The target is a stress responsive protein from Oceanospirillales.

Target sequence: MIRHVVLFKVRPEVAAADFNILMQEIADLESSVSGFISFEHGPNQTPETRDQGYNYGFVLTLASWVDLDAYQNNSRHQITGAKLIAACNSNYDGLLVFDMEV

Starting minibinder: GLEELLKRFMSPDLIEVFYEALDKIGDSEVAEKVKEIVEELLAIAASQPDNKVTKKEFDAAMDRVKKLLEDNGKGEHANAFNAILAQVFFPV

In silico complex, binder last:
């Protein structure tokens, strides 16, 4: 199984409800992406100061590396992903992606 | 040309978003120059065996787009192009 972890530096002017709509768009990909197992997301609630400015994250669990590739190439994901990047400070540099096999 | 390269790297819906971002610039001469920079980046990717660009190549293209837009009083539009192209090459 693959844990696709994405951390975001969401811009302060982006309303939480608007960002949650984007999370729902990812969740809805379950119907069109094979091997979509689970999707968890939420604000960074750490009491620590070592957050590097990342204030939101998700963990997407996929059955395989092939399923992750299909997710990343999905046409609806292309649109949602662009919106996610646009919602972050420093655009592309405002996101961190960490993929691990478990 | 640009249209063939766009179809190679983007879904039809993302291509539409890209052209909408160009229209929002509100200056056709500036928009044509943005297209030239984007075409150059996509051509670099197409010349590679894995159809990818390095972060250095991506950043250089995005810096050129940003400077072009800022120099023409259109800097507020730079983020959209970064987000679209970032999703193409470094999808989340």
């Amino acid at each position: 199984m693959i844990r696709h972890v994405v951390l975001f530096k969401v811009r302060p002017e982006v309303a939480a409800a608007d960002f949650n709509i984007l999370m729902q768009e990812i969740a809805d990909l379950e119907s069109s992406v094979s091997g979509f197992i689970s999707f968890e997301h939420g604000p960074n609630q750490t009491p620590e100061t070592r957050d590097q400015g990342y204030n939101y994250g998700f963990v997407l669990t996929l059955a395989s590396w092939v399923d992750l590739d299909a997710y990343q190439n999905n046409s609806r994901h292309q649109i949602t992903g662009a919106k996610l990047i646009a919602a972050c400070n420093s655009n592309y540099d405002g996101l961190l992606v960490f993929d691990m096999e478990v | 040309g640009l249209e063939e390269l766009l179809k190679r790297f983007m879904s039809p819906d993302l291509i539409e978003v890209f052209y909408e971002a160009l229209d929002k610039i509100g200056d056709s001469e500036v928009a044509e120059k943005v297209k030239e920079i984007v075409e150059e980046l996509l051509a670099i990717a197409a010349s590679q065996p894995d159809n990818k660009v390095t972060k250095k190549e991506f950043d250089a293209a995005m810096d050129r787009v940003k400077k072009l837009l800022e120099d023409n009083g259109k800097g507020e539009h730079a983020n959209a192009f970064n987000a679209i192209l970032a999703q193409v090459f470094f999808p989340v």

All structures and changes in binding described here are computed predictions, not measurements.

In the first round, N79S with F90M makes predicted binding weaker. The binder's Asn79, in helix 5, packs against and hydrogen bonds to the target's loop residue Asn91, which the shorter serine hardly reaches. Met90, in the binder's terminal loop, still rests on target Tyr92 as phenylalanine does, but binder Lys55 loses its packing there and binder Ala86 leaves target Ile85. The lost hydrogen bond is a plausible cause, although the two changes cannot be separated. The starting design remains the parent sequence.

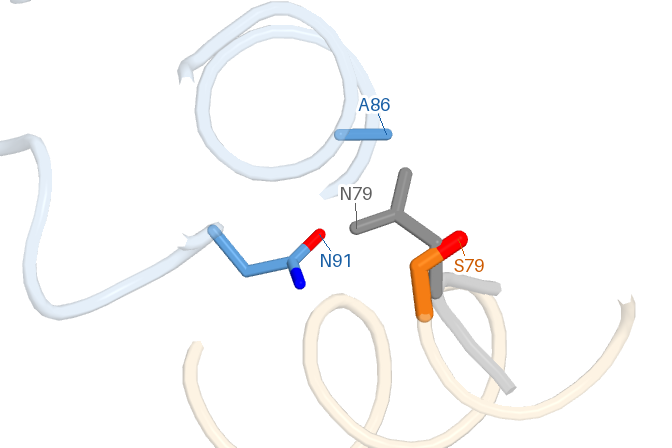
N79S is shown near target Ala86 and Asn91, with the old side chain gray, the new one orange and target residues blue. Dashes in these pictures mark polar contacts in a single prediction; the description keeps to bonds found in a majority of the models.

Think of the next pair, A83Q and F90K, as a large downgrade to predicted binding. In the parent sequence, Ala83 of helix 5 fits against the target's helical Ile85 and Ala86, while Phe90 lies on target Tyr92. The variant cannot be placed reliably on the target, so its contacts are unknown. Both changes put long polar side chains at nonpolar contacts, and either could be responsible. Neither is kept.

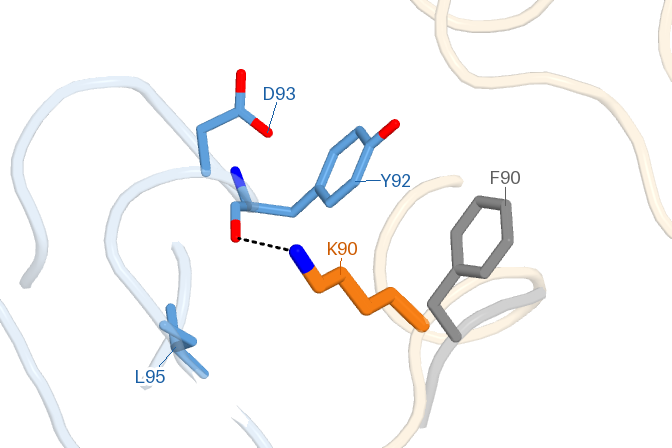
F90K is shown with target Tyr92, Asp93 and Leu95.

Combining N82E with F90K seems to hurt badly in the prediction, again leaving no trustworthy binding arrangement. The binder's Asn82, in helix 5, packs on target Asn91 and hydrogen bonds to the backbone of target Tyr92. Glutamate adds a charge and lacks a side-chain hydrogen bond donor. Lys90 is common to this round and the previous one, which makes it a suspect without proving the case. The parent sequence stands.

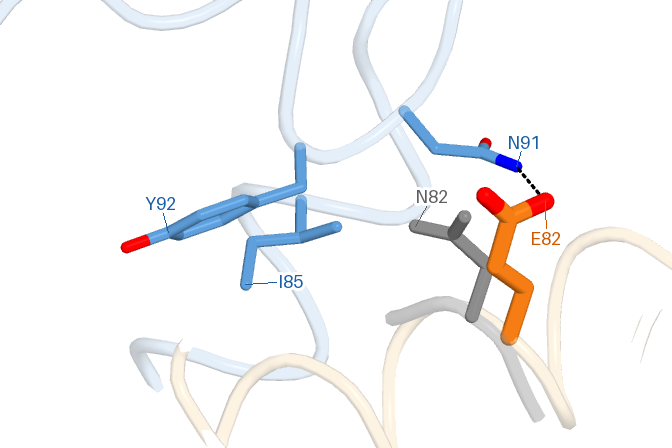
N82E is shown with target Ile85, Asn91 and Tyr92.

For N82Q alone, the model reports improved binding to the target. Glutamine keeps the neutral amide but extends it by one carbon. It gives up the asparagine's hydrogen bond and only grazes target Asn91 and Tyr92. Elsewhere, binder Asp59 gains a hydrogen bond to target Tyr92, binder Asn79 adds a backbone hydrogen bond to target Asn91, and binder Phe90 lifts off the tyrosine. The benefit may therefore come from the way neighboring residues settle. N82Q enters the parent sequence.

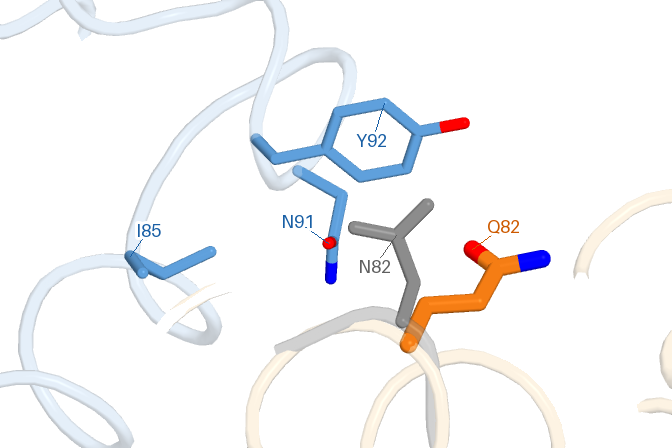
N82Q is shown with target Ile85, Asn91 and Tyr92.

After L14R, modelled binding is sharply reduced. Leu14, in binder helix 2, packs on Gln78 and Ile79 of a target helix, whereas arginine retains only Gln78. Binder Ser11 also loses both its hydrogen bonds to Gln78, and binder Asp13 comes away from Ile79. A long, charged side chain appears to suit this partly nonpolar patch poorly, and the change is discarded.

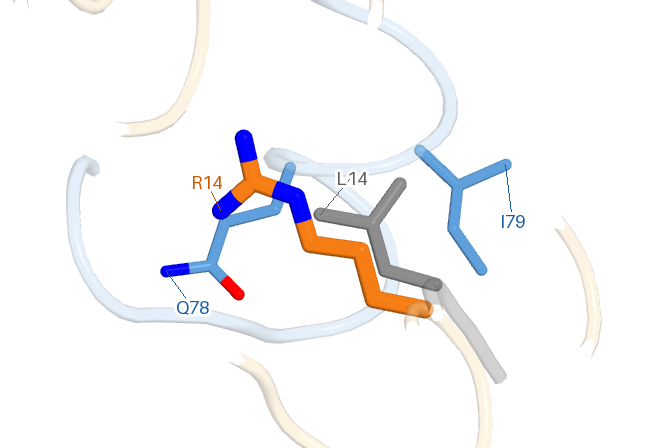
L14R is shown with target Gln78 and Ile79.

Following L14W and F58M, the predicted complex shows greatly impaired binding. Tryptophan keeps the leucine's partners and also reaches target Ala82. However, binder Ser11 loses its packing on target Ser75 and its backbone hydrogen bond to target Gln78, and binder Asp13 again leaves target Ile79. In helix 4, Met58 still touches target Tyr92, though without phenylalanine's aromatic ring. The bulky tryptophan may displace its neighbors, the missing ring may matter, or both. The pair is dropped.

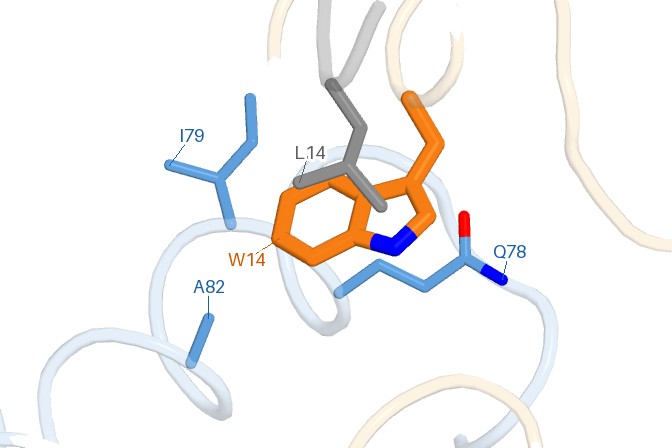
L14W is shown with target Gln78, Ile79 and Ala82.

Together, Q87A and V92I make predicted binding stronger. Gln87, in binder helix 5, hydrogen bonds to target His77 and packs on target Gln78, Gly81 and Ala82, of which alanine retains only Ala82. At the binder's C-terminus, Ile92 keeps valine's backbone hydrogen bonds to target His4 and Tyr71 and its packing on target Gly81 and Leu95. It adds a backbone hydrogen bond to His77 and a contact with target Leu84. Binder Phe9 also gains a backbone hydrogen bond to Gln78. Both changes join the parent sequence.

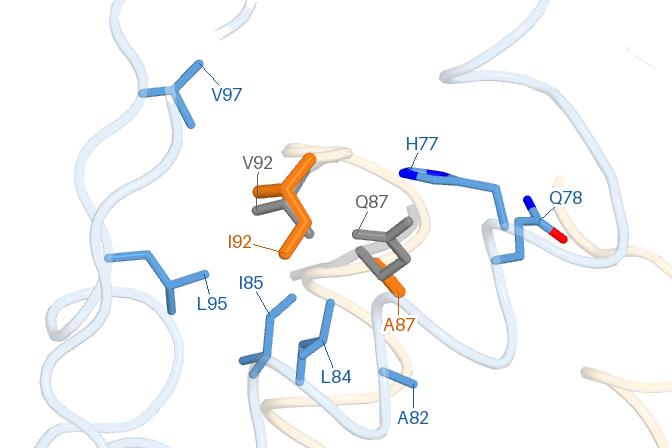
V92I and Q87A are shown with target His77, Gln78, Ala82, Leu84, Ile85, Leu95 and Val97.

Think of the reversal I92V as a neutral change for predicted binding. Valine gives up target His77, Gly81 and Leu84 and touches target Val6, while keeping Leu95 and the backbone bonds to His4 and Tyr71. Either branched side chain evidently serves here. Because the advantage survives without isoleucine, Q87A probably accounts for the previous gain, perhaps by letting the binder sit more comfortably against the target helix. The parent sequence retains Ile92.

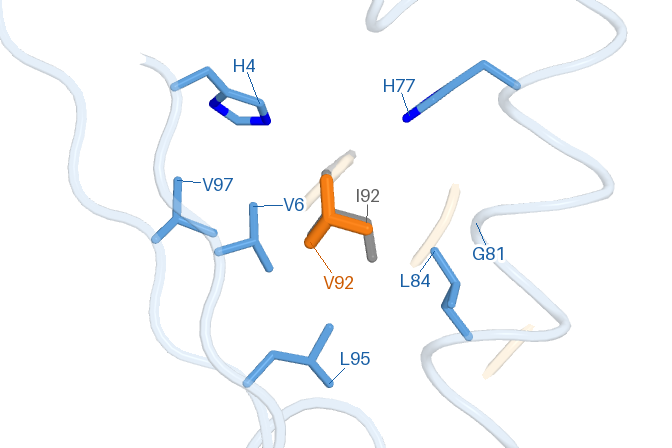
I92V is shown with target His4, Val6, His77, Gly81, Leu84, Leu95 and Val97.

The combination of M10D and A87V seems to hurt modelled binding. The binder's loop residue Met10 only brushes target Gln78, and aspartate makes similarly faint contact with Gln78 and target Asn73. Val87 packs on Gln78 and target Gly81 in place of target Ala82. Binder Phe9 and Ser11 both lose their backbone hydrogen bonds to Gln78. Either the new charge in the loop or the added bulk at position 87 could disturb them, and neither change is adopted.

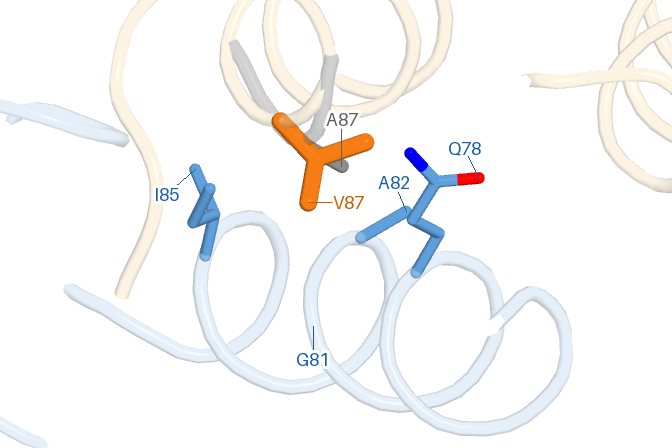
A87V is shown with target Gln78, Gly81, Ala82 and Ile85.

For F58I, the model reports severely impaired binding to the target. Binder Phe58 packs on target Tyr92, but isoleucine makes no consistent contact with the target. Binder Phe90 returns to the tyrosine without making up the loss. Since this change comes alone, it suggests that being hydrophobic is not enough at position 58, where the reach and flat face of phenylalanine suit the target's ring. Phe58 stays.

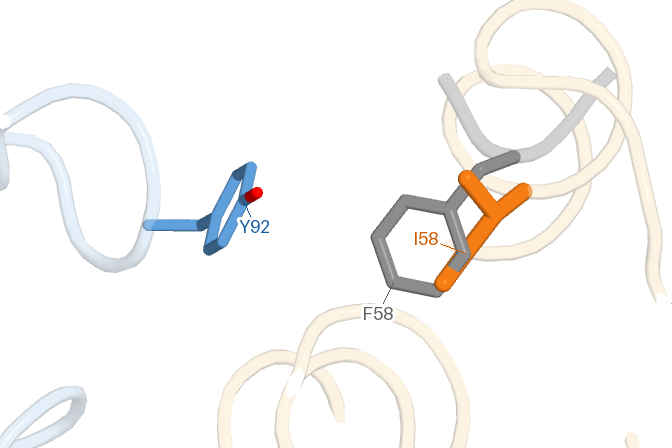
F58I is shown with target Tyr92.

With D13K and P91K, binding is tentatively predicted to be reduced. In binder helix 2, Lys13 packs on target Ile79 just as aspartate does. In the terminal loop, Lys91 preserves proline's packing and backbone hydrogen bond with target Gln72, and adds a hydrogen bond to target Asn73. These contacts do not explain the decline. Reversing a charge and removing proline's rigidity are both possible causes, and the parent sequence is unchanged.

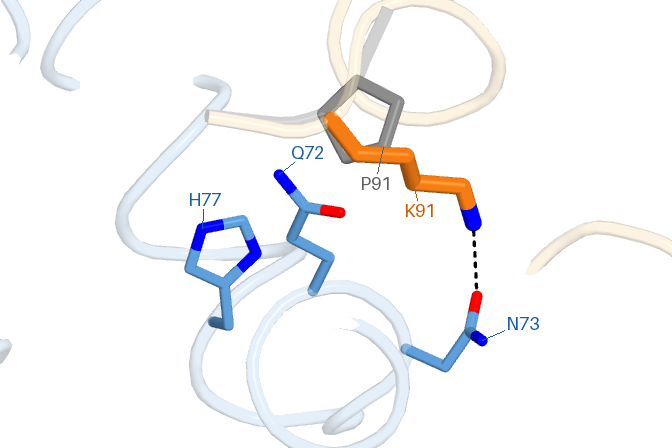
P91K is shown with target Gln72, Asn73 and His77.

On its own, D13S makes predicted binding essentially no different. Serine touches target Ile79 as aspartate does, and no other contacts shift. The negative charge thus appears dispensable, which is reasonable beside a nonpolar partner. With no clear gain, the parent sequence keeps Asp13.

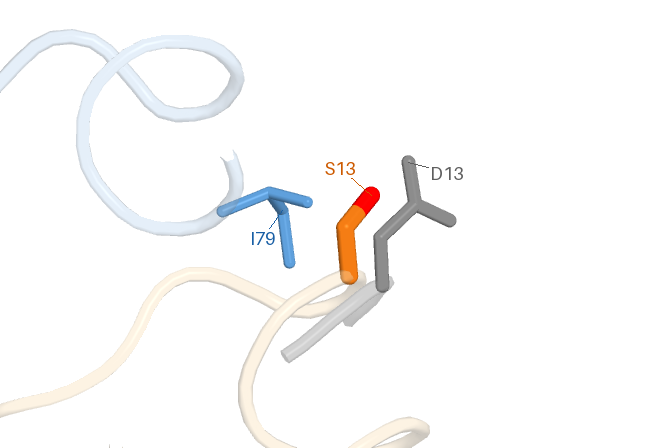
D13S is shown with target Ile79.

Think of F58W with A87Q as a major downgrade to computed binding. Gln87 recovers its original contacts, including the hydrogen bonds to target His77, while binder Phe9 loses its bond to target Gln78. Trp58, although aromatic, finds no lasting hold on target Tyr92. Nearby, binder Lys55 loses its salt bridge to target Asp93, and binder Asp59 loses its hydrogen bond to Tyr92. Tryptophan may be too large, but the round also undoes a probably favorable change, so the blame cannot be assigned to it alone. Both are rejected.

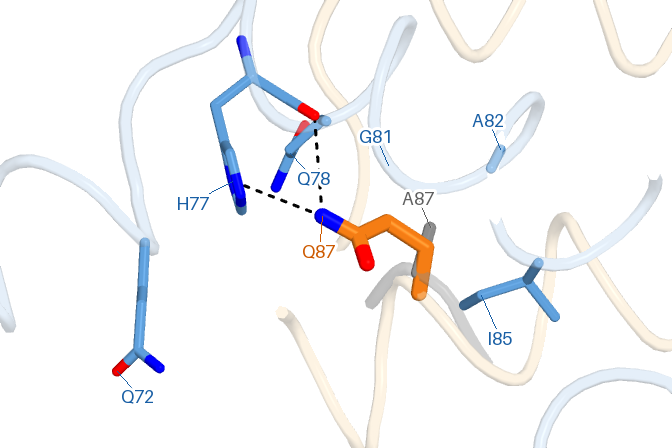
A87Q is shown with target Gln72, His77, Gln78, Gly81, Ala82 and Ile85.

Pairing A83L with A87Y seems to hurt greatly, and the prediction yields no dependable complex. These binder alanines lie one turn apart in helix 5, with Ala83 against target Ile85 and Ala86, and Ala87 against target Ala82. Closely packed helices leave little space, so crowding by one or both larger side chains is a reasonable inference. The alanines remain.

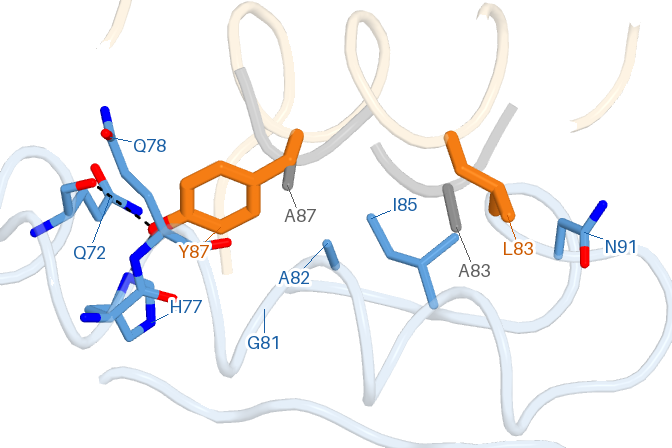
A87Y and A83L are shown with target Gln72, His77, Gln78, Gly81, Ala82, Ile85 and Asn91.

For P91V, the model reports strongly impaired binding to the target. Valine still packs on target Gln72 but loses the backbone hydrogen bond to it. New packing of binder Phe90 on target Tyr92 and binder Ile92 on target Ile85 does not compensate. Proline may hold the terminal loop in a useful shape. That would also fit the decline in the variant carrying Lys91, where the hydrogen bond survives. Pro91 is retained.

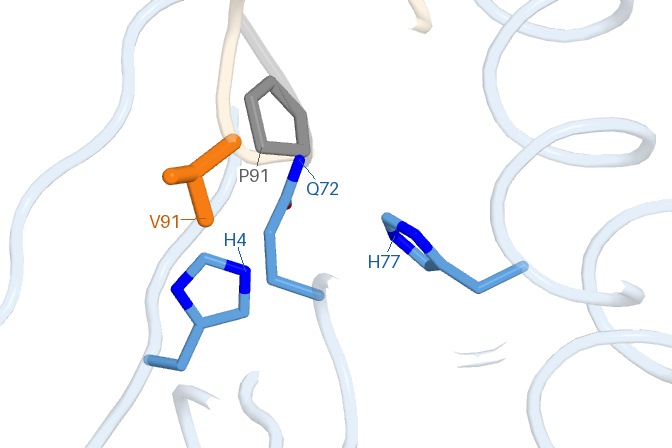
P91V is shown with target His4, Gln72 and His77.

After L14M and V65L, binding is tentatively predicted to be improved. Methionine keeps leucine's packing on target Gln78 and Ile79 with a flexible, unbranched, uncharged side chain. Position 65, in binder helix 4, has no regular target contact as either valine or leucine, so any effect is probably indirect. Binder Met62 now packs on target Tyr92, and binder Ala83 reaches target Ala82. The contributions of the two changes cannot be separated, and both are carried forward.

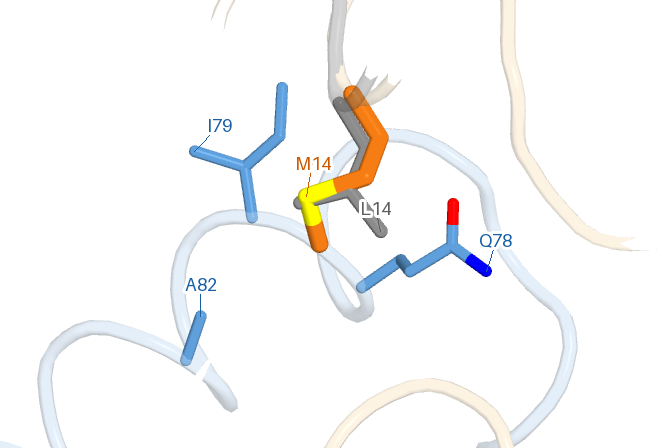
L14M is shown with target Gln78, Ile79 and Ala82.

This variant is the best design overall. It carries L14M, V65L, N82Q, Q87A and V92I, has a confidently modelled interface, and is predicted to bind far better than the starting design.

Final sequence: GLEELLKRFMSPDMIEVFYEALDKIGDSEVAEKVKEIVEELLAIAASQPDNKVTKKEFDAAMDRLKKLLEDNGKGEHANAFQAILAAVFFPI

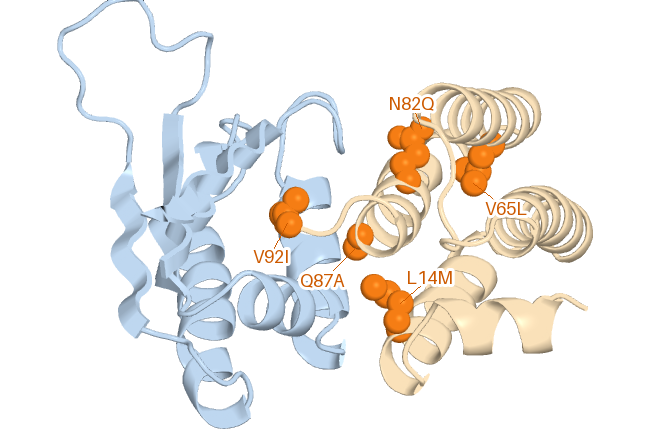
The final complex is shown with the target pale blue, the binder pale orange and side chains that differ from the start as orange spheres.

Against the target helix running from Ser75 to Ala86, the predictions favor small side chains at binder positions 83 and 87, with alanine at both. They favor a medium-sized nonpolar residue, methionine or leucine, at position 14, and hydrogen bonds from binder Phe9 and Ser11 to target Gln78. Position 13 accepts aspartate or serine.

At the target's Asn91–Asp93 loop, they favor phenylalanine at binder position 58 against Tyr92, supported by Met62, a hydrogen bond from Asp59 and the salt bridge from Lys55 to Asp93. Binder Asn79 supplies hydrogen bonds to target Asn91, and glutamine is preferred to asparagine at position 82. The binder's tail does best with Pro91 against target Gln72, followed by isoleucine or valine, which packs on target Leu95 while its backbone bonds to target His4.

The clearest changes to avoid, by these predictions, are arginine at binder position 14, isoleucine at 58 and valine at 91. Tryptophan at 14 or 58, lysine at 90 and larger residues at 83 or 87 also warrant caution, though each is tested only alongside another change.